Changing an antibody against an acyl carrier protein

The binder covers a mostly helical surface of an acyl carrier protein from Actinomycetes, where small polar and basic side chains lie beside hydrophobic ones. All structures here are computed, and better or worse binding means predicted interface quality, untested by experiment.

The target: MSTDTIEAVRGVVAQHAALERDPATLAPDDDLFDAGMTSHRSVNLMMALEEELDVEFPDSALTRETFTSLRSIATAVDQVRG

The starting antibody Fv: VH: EVQLVESGGGLVQPGGSLRLSCAASGFTFSDYFMSWVRQAPGKGLEWVSVIRDNGDTNYADSVKGRFTISRHNSKNTLYLQMNSLRAEDTAVYYCARDEDEDDVWGQGTTVTVSS VL: DIVMTQSPSFLSASVGDRVTITCRASQGNAIYLAWYQQKPGKAPKLLIYAADKLASGVPSRFSGSGSGTEFTLTISSLQPEDFATYYCQQETFSLTTTFGQGTKLEIK

Here is the predicted structure of the unmutated complex.
């Protein structure tokens, strides 16, 4: 898993997830739902990630567990990219 | 005060059409996903359709092709256009603002499809 | 696509009892899991959102747990106002929403 991928994900979260907490302060394993992520913000974030990072998540990756943290999202992005 | 008020229910014959409305107040309507959920007499809850803040939609298989959800953001109004109605569409129809921790439901409007 | 199966469909219990209702999803790709309470003639009322978080104004005797495909609603000590029908609800990233068939909780 690339630190560059975690930072790319952090950038998309900062622009699209409308979290209560400054995304710059999130540790890679911090729970995003505790930081204000909602189900609908997660859908919007998923679409933004696909567009900005030029990936298409498989259905198996579209879970709450995947969207729980910056690291789990970045792991899914790296897996799609190969 | 957040409120959702459904209207447009009534008695209609099979094959007929009906348009439901849901008037929203007390929140920024355009920011929210909105849903229709129905409940047939004596039965459980059945999701019907959702519309996103950006206008994208999805439908339950049982209504796909016959029902159209839409929204008019400047009027704070959600709609459900129901065509080719069947007896099994008989239900109370609820409008809902879908929010994880703070959802809101209307009182429901009754649709009866009967000869 | 997704089937939500509640157990039991019907439950008879006494005031003061601890009860548990389970909900099983046929697939583990939910973004959202909620529990609702519904009394006759009323719209559903949110009890638990995000599987384990208590909605505003809901008594602390209600709790939720679970992940993946199996979720549980627990009422630690039944009160007279808790006799109702309970539904679980799941939403996916494709915006598909499914309710369980409901659990009717009645006075013994």
């Amino acid at each position: 898993m690339s630190t560059d991928t975690i930072e790319a994900v952090r950038g998309v979260v900062a622009q699209h997830a409308a979290l209560e907490r400054d995304p710059a302060t999130l540790a890679p394993d911090d729970d995003l739902f505790d930081a204000g992520m909602t189900s609908h913000r997660s859908v919007n974030l998923m679409m933004a990630l696909e567009e900005e990072l030029d990936v298409e998540f498989p259905d198996s990756a579209l879970t709450r567990e995947t969207f729980t943290s910056l690291r789990s999202i970045a792991t899914a992005v790296d897996q799609v990219r190969g | 005060e957040v409120q959702l008020v459904e209207s447009g229910g009534g008695l209609v014959q099979p094959g007929g059409s009906l348009r439901l409305s849901c008037a929203a107040s007390g929140f920024t309507f355009s920011d929210y996903f909105m849903s229709w959920v129905r409940q047939a007499p004596g039965k459980g809850l059945e999701w019907v359709s959702v519309i996103r803040d950006n206008g994208d939609t999805n439908y339950a298989d049982s209504v796909k092709g016959r029902f159209t959800i839409s929204r008019h953001n400047s009027k704070n109004t959600l709609y459900l256009q129901m065509n080719s109605l069947r007896a099994e569409d008989t239900a109370v129809y609820y409008c809902a603002r879908d929010e994880d921790e703070d959802d809101v439901w209307g009182q429901g409007t009754t649709v009866t499809v009967s000869s | 696509d997704i089937v939500m199966t509640q157990s039991p469909s019907f439950l008879s219990a006494s005031v003061g009892d601890r009860v548990t209702i389970t909900c099983r999803a046929s697939q583990g790709n939910a973004i959202y899991l909620a529990w609702y309470q519904q009394k006759p003639g009323k719209a559903p009322k949110l009890l638990i959102y995000a599987a384990d978080k208590l909605a505003s104004g809901v008594p602390s005797r209600f709790s939720g747990s679970g992940s993946g495909t199996e979720f549980t609603l627990t009422i630690s000590s039944l009160q007279p106002e808790d006799f109702a029908t309970y539904y679980c609800q799941q939403e996916t990233f494709s915006l598909t929403t499914t309710f369980g068939q409901g659990t009717k909780l009645e006075i013994k």

H: and L: mark the binder's heavy and light chains, each numbered sequentially, while residues without a prefix, such as H40 and L62, are the target's. Each trial is compared with the baseline, the best design so far, and its changes are kept only if they improve on it.

What does H:F33W do in CDR-H1, where the phenylalanine rests against H40? Predicted affinity holds steady. Tryptophan keeps that contact and reaches V43, but the extra surface apparently adds little.

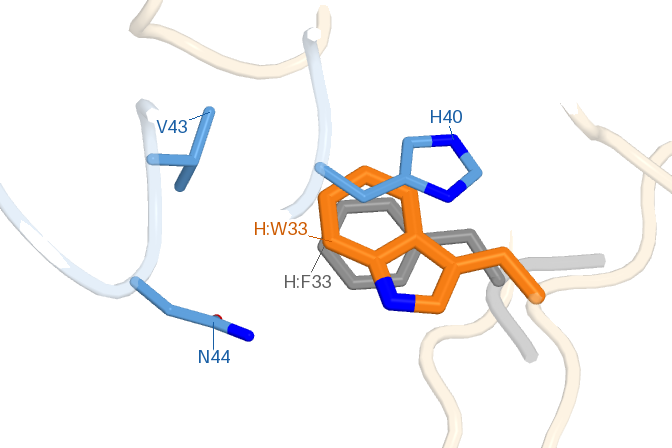
H:F33W near H40, V43 and N44, with the old side chain gray, the new one orange and target residues blue. Throughout, dashed lines are the polar contacts of just the one model drawn; only those that persist from model to model count as bonds in the text.

How does H:D100E fare, lengthening a CDR-H3 aspartate that lies against T38 and S39 and hydrogen-bonds to the S39 side chain and backbone? It is predicted to bind about as well. Glutamate trades the S39 side-chain bond for a salt bridge with R64, perhaps an even exchange.

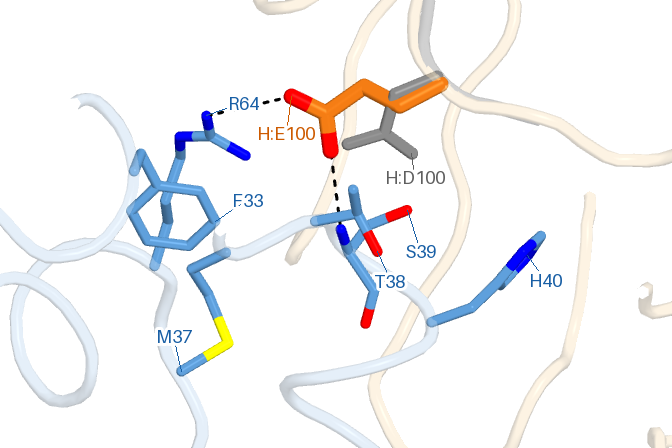
H:D100E with T38, S39 and R64.

What follows from H:R52N+L:F93K+L:L95E? The arginine hydrogen-bonds to N44 and touches M47, the leucine meets V43, and the phenylalanine sits among S42, V43, M46, L62, T63 and F67. Predicted affinity falls sharply, and no reliable pose emerges. Putting charges against a largely hydrophobic patch is a plausible cause, though no change is tested alone.

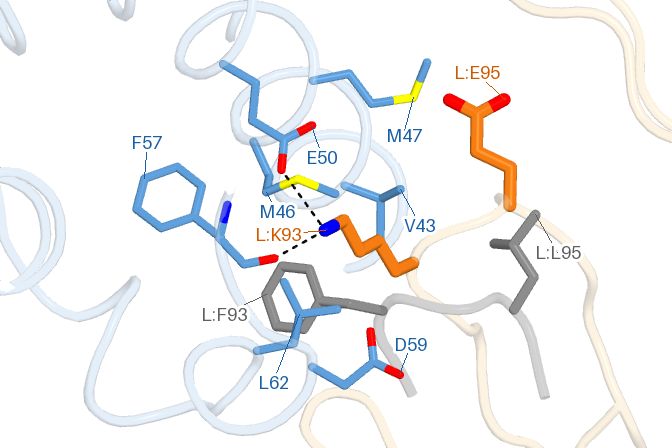
L:F93K+L:L95E with V43, M46, M47 and L62.

Does L:N29S matter, given that this CDR-L1 asparagine only grazes L62 and T63? Predicted binding is essentially unchanged. Serine still brushes L62, and the backbone bond from L:I31 to R64 disappears without evident cost.

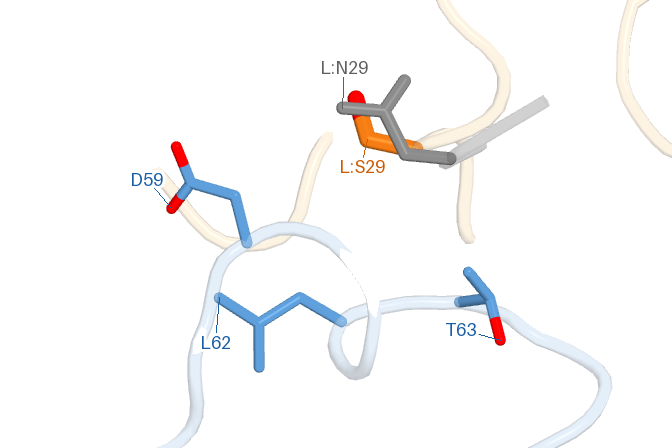
L:N29S near D59, L62 and T63.

What about H:F33W+L:I31T? The phenylalanine contacts H40, while the isoleucine contacts S39 and S42 and bonds to R64 through its backbone. Predicted affinity stays level. Tryptophan again reaches V43, and threonine gives up only S42, suggesting that a smaller branched residue fits here.

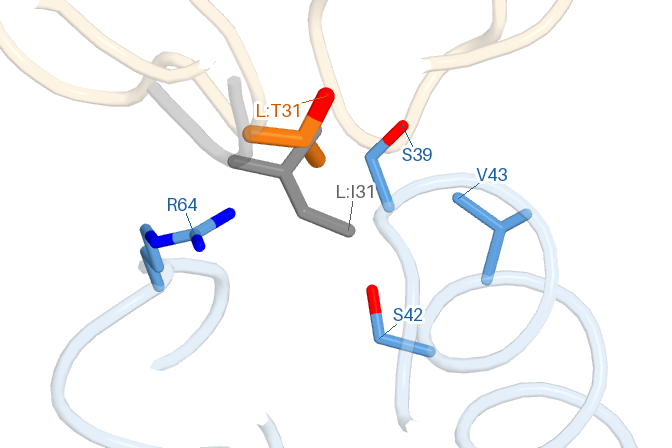
L:I31T with S39, S42, V43 and R64.

Where does H:F33E+L:L95V lead, replacing side chains that touch H40 and V43, respectively? The pair is predicted to bind much like the baseline. Glutamate hydrogen-bonds to H40, possibly offsetting the lost ring, while valine hardly reaches V43. H:R52 moves from M47 to V43, and H:D98 loses its bond to H40.

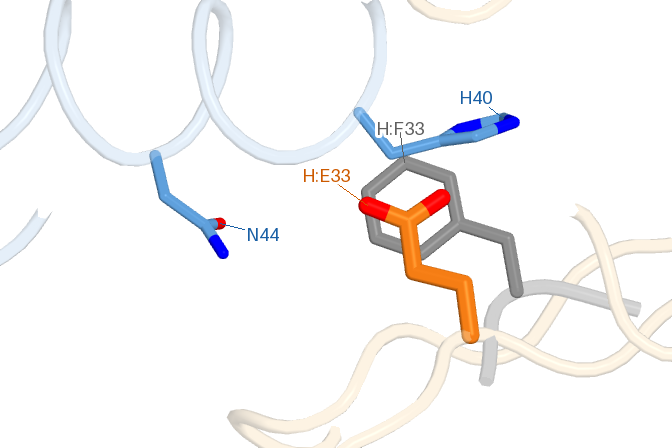
H:F33E beside H40 and N44.

How does the interface take H:F33Q+H:E99Y+L:I31Y? H:F33 lies on H40, H:E99 skims T38 and H40, and L:I31 contacts S39, S42 and R64. This design is predicted to bind worse, and its placement is uncertain. The tyrosines may crowd the site, but the changes cannot be judged separately.

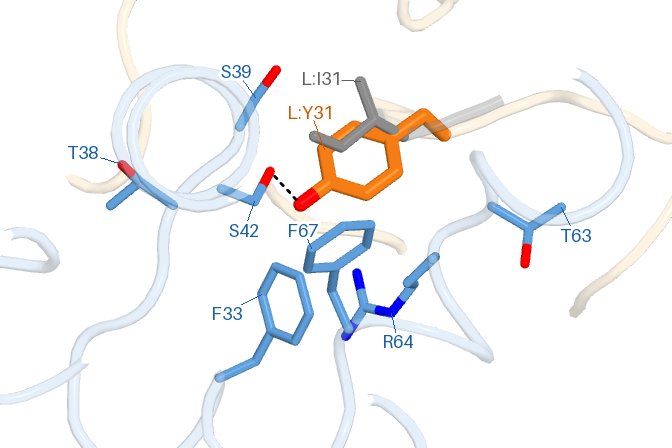
L:I31Y with S39, S42 and R64.

What comes of H:F33N+H:D98N+H:D100M? The first two residues touch H40, H:D98 also through a backbone hydrogen bond, and H:D100 touches T38 and bonds to S39. Predicted affinity falls steeply, leaving no dependable pose. Methionine cannot reproduce aspartate's hydrogen bonds, and disturbing the H40 contacts at the same time may compound the loss.

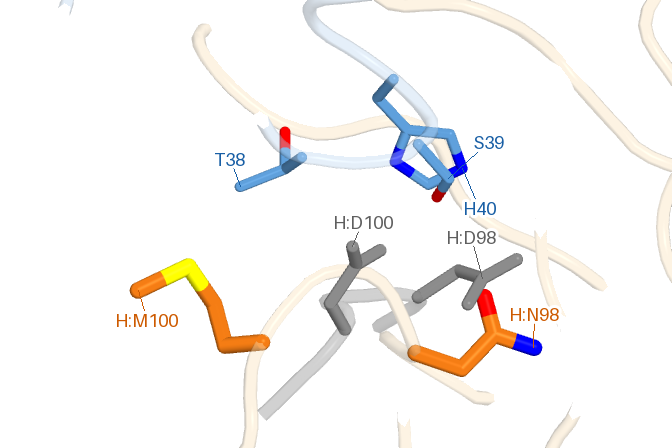
H:D100M+H:D98N, overlaid on the earlier design's pose, with T38, S39 and H40.

What happens with H:D100Q+L:E91N, which neutralizes the acids bonded to S39 and H40, respectively? Predicted affinity hardly moves. Glutamine finds the M37 backbone and stays against T38, while asparagine only skims S39. L:I31 loses its R64 bond, and L:K53 approaches the similarly charged R64. Neither acid appears indispensable here.

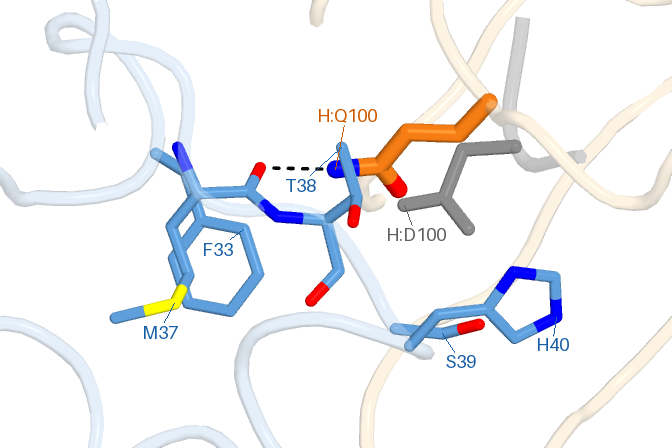
H:D100Q with M37, T38 and S39.

And H:F33L+H:D100Q+L:Y32W, where H:F33 meets H40, H:D100 meets T38 and S39, and L:Y32 meets S39? The prediction is a tie. Leucine keeps H40, tryptophan covers T38 and S39, and glutamine scarcely touches the target. A new L:K53 salt bridge to D31 and an L:E91 bond to S39 may balance lost backbone bonds to H40 and R64.

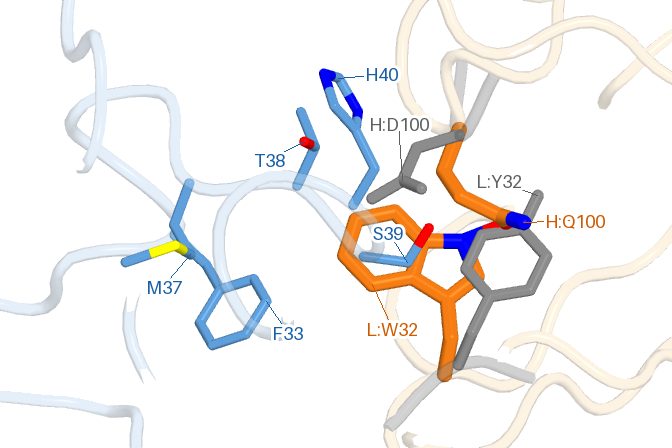
H:D100Q+L:Y32W with T38, S39 and H40.

What does L:I31V do, trimming the isoleucine that touches S39 and S42 and bonds to R64 through its backbone? Predicted affinity rises, and this becomes the baseline. Valine keeps S39 and the R64 bond but exchanges S42 for V43. A compact, nonpolar side chain probably suits this spot, since the similarly shaped but polar threonine, tried alongside H:F33W, brought no gain.

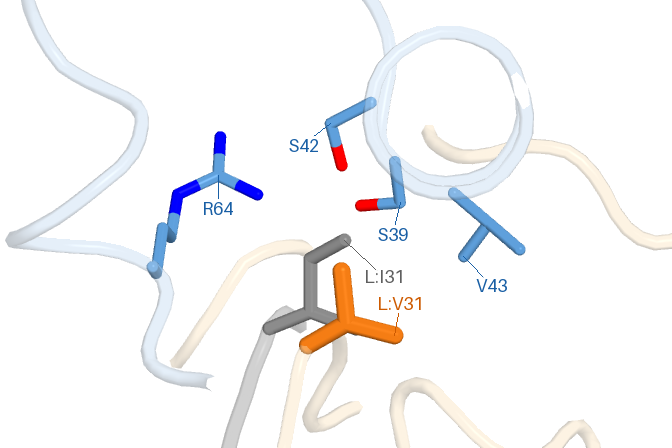
L:I31V with S39, S42, V43 and R64.

How does H:D98L+L:G28L fare, when the aspartate bonds to H40 through its backbone and the glycine just brushes T63? It is predicted to bind better, and both changes join the baseline. The leucines make only glancing contacts, H:L98 with H40 and L:L28 with L62 and T63. However, H:E99 now bonds to the H40 backbone and L:E91 settles against that residue, so the benefit may come from repositioned loops.

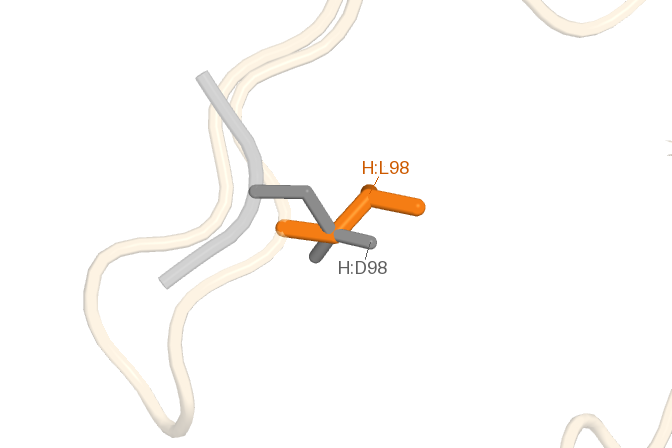
H:D98L, with no target residue close enough to draw.

Does L:T97V make a difference at a CDR-L3 position with no lasting target contact? Predicted affinity remains about the same. Valine also stays clear of the target, and L:L95 slips off V43 at no apparent cost.

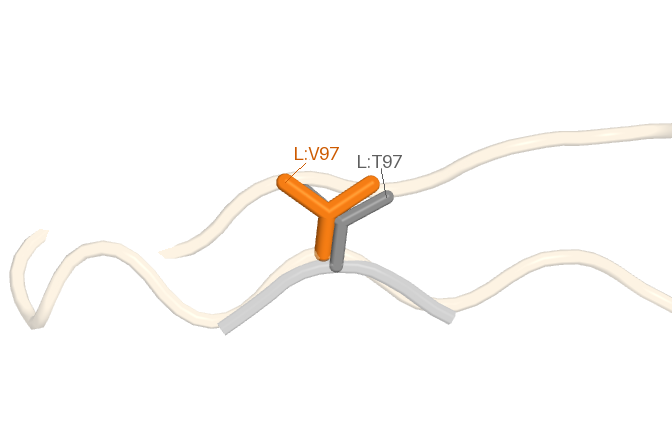
L:T97V, with no target residue near enough to show.

What results from H:F33W+H:R52L+L:Y32M? The phenylalanine now touches H40 and N44, the arginine bonds to N44 and contacts M47, and the tyrosine rests on S39. Predicted affinity rises, and all three are carried forward. Tryptophan lies against H40 and V43 and takes over bonding to N44, leucine stays on M47, and methionine on S39. Backbone bonds form from H:D31 to R41 and H:L98 to H40, while H:E99 loses its bond to the H40 backbone. Tryptophan alone made no difference earlier, so it may need its new neighbors, or the gain may lie with the other changes.

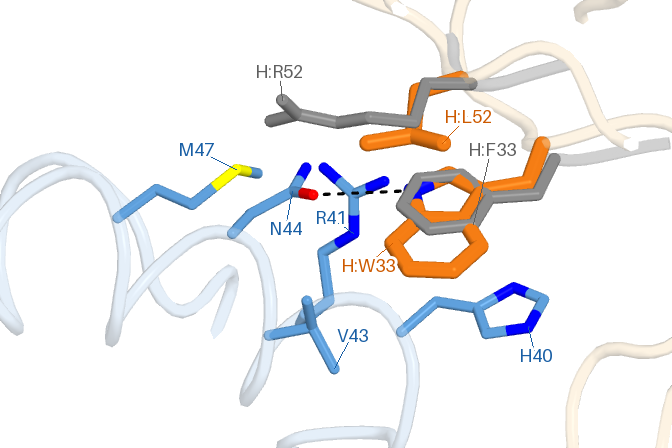
H:F33W+H:R52L with H40, V43, N44 and M47.

What of L:L95M, where the leucine now only grazes V43? It is predicted to bind about equally well. Methionine makes the same faint contact, so this position probably contributes little packing.

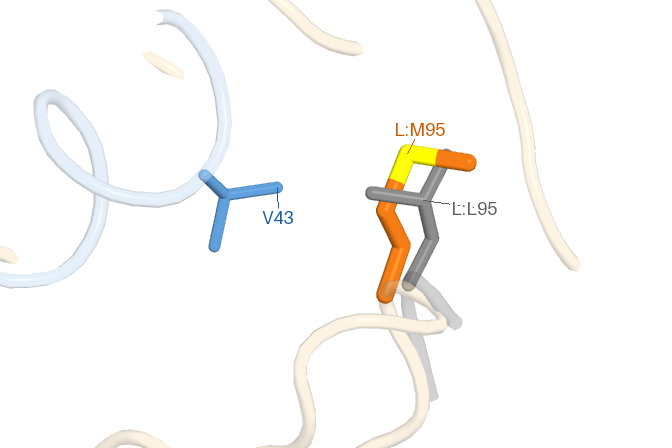
L:L95M beside V43.

What is the effect of H:E99S+L:N29Y+L:E91Y? H:E99 lies against and hydrogen-bonds to T38 and H40, L:N29 skims D59 and L62, and L:E91 bonds to H40. The design is predicted to bind far worse. H:S99 and L:Y29 make no stable contact, L:Y91 presses on S39 and H40, and H:W33 loses its N44 bond. Since L:E91N was tolerated earlier, losing H:E99 or adding bulk seems a likelier cause than losing the L:E91 charge alone.

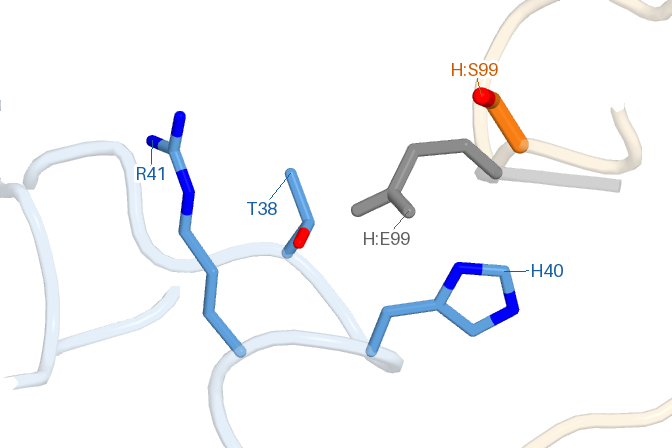
H:E99S with T38, H40 and R41.

How does H:W33H+H:D100N turn out? The tryptophan spans H40 and V43 and bonds to N44, while the aspartate touches T38 and bonds to S39. Predicted affinity falls a long way, and the pose shifts. Histidine retains only H40, and asparagine only T38. H:D31 and H:D53 let go of R41, and H:D53 switches from N44 to H40. Both positions accepted substitutions earlier, so the trouble may be weakening them together, with H:R52 no longer there to hold N44.

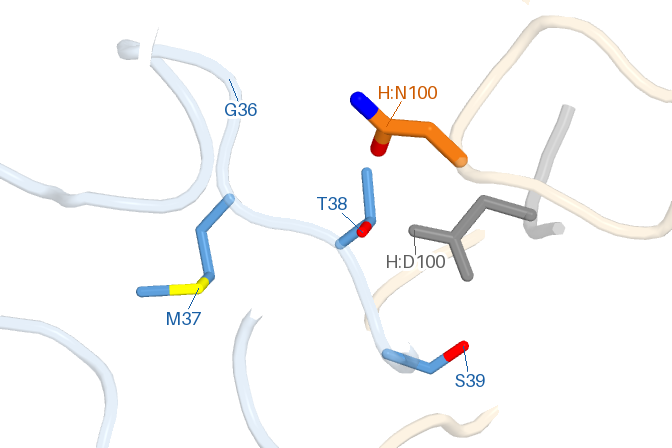
H:D100N with M37, T38 and S39.

Does L:T97V behave differently on the present baseline, where the threonine still has no steady target contact? Predicted affinity is again level, probably because valine does not engage the target either.

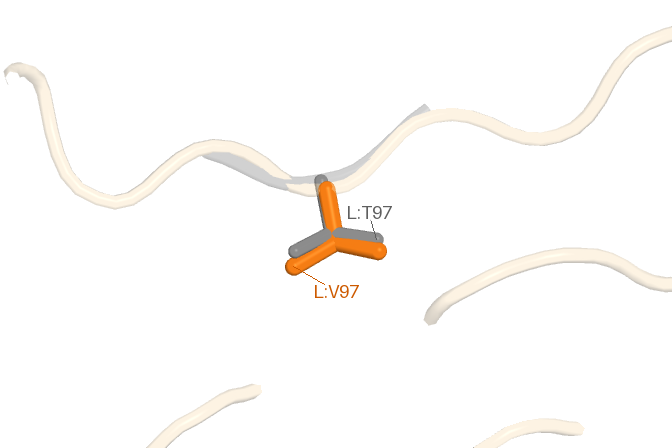
L:T97V, with no target residue within drawing range.

The best design combines H:F33W+H:R52L+H:D98L+L:G28L+L:I31V+L:Y32M. It is predicted to bind far better than the start, with a confidently modelled interface.

Its sequence: VH: EVQLVESGGGLVQPGGSLRLSCAASGFTFSDYWMSWVRQAPGKGLEWVSVILDNGDTNYADSVKGRFTISRHNSKNTLYLQMNSLRAEDTAVYYCARLEDEDDVWGQGTTVTVSS VL: DIVMTQSPSFLSASVGDRVTITCRASQLNAVMLAWYQQKPGKAPKLLIYAADKLASGVPSRFSGSGSGTEFTLTISSLQPEDFATYYCQQETFSLTTTFGQGTKLEIK

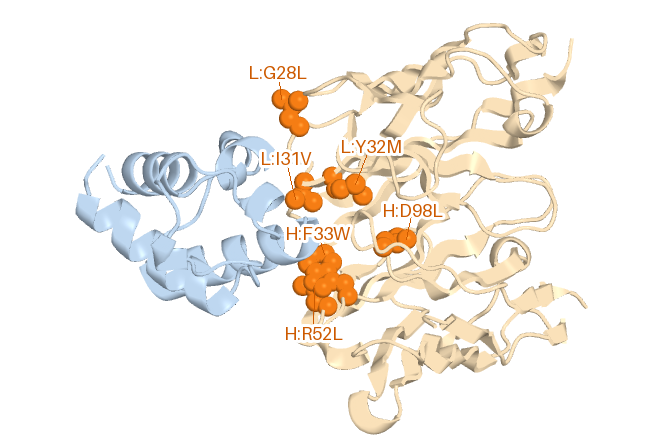
The whole final complex, with the target pale blue, the binder pale orange and side chains that differ from the start as orange spheres.

For this target, the predictions favor hydrogen-bonding partners along T38 to R41. H:E99 holds T38 and H40, H:D100 holds S39, L:E91 bonds to H40, and H:D53 pairs with R41 and bonds to N44. Acids fill these roles in the best design, although neutral amides at H:100 and L:91 were tolerated earlier.

Beside that polar stretch, the predictions favor nonpolar packing: tryptophan at H:33 across H40 and V43, with its ring nitrogen available for N44, leucine at H:52 on M47, and phenylalanine at L:93 among V43, M46, L62 and F67. A small valine at L:31, whose backbone joins that of L:A30 in holding R64, is the only gain traced to a single change. Conservative swaps at L:29, L:95 and L:97 matter little. The things to avoid, all inferred from combined changes, are charges facing the hydrophobic patch, bulky rings at L:31 or L:91, and stripping several polar contacts from T38, S39, H40 and N44 at once.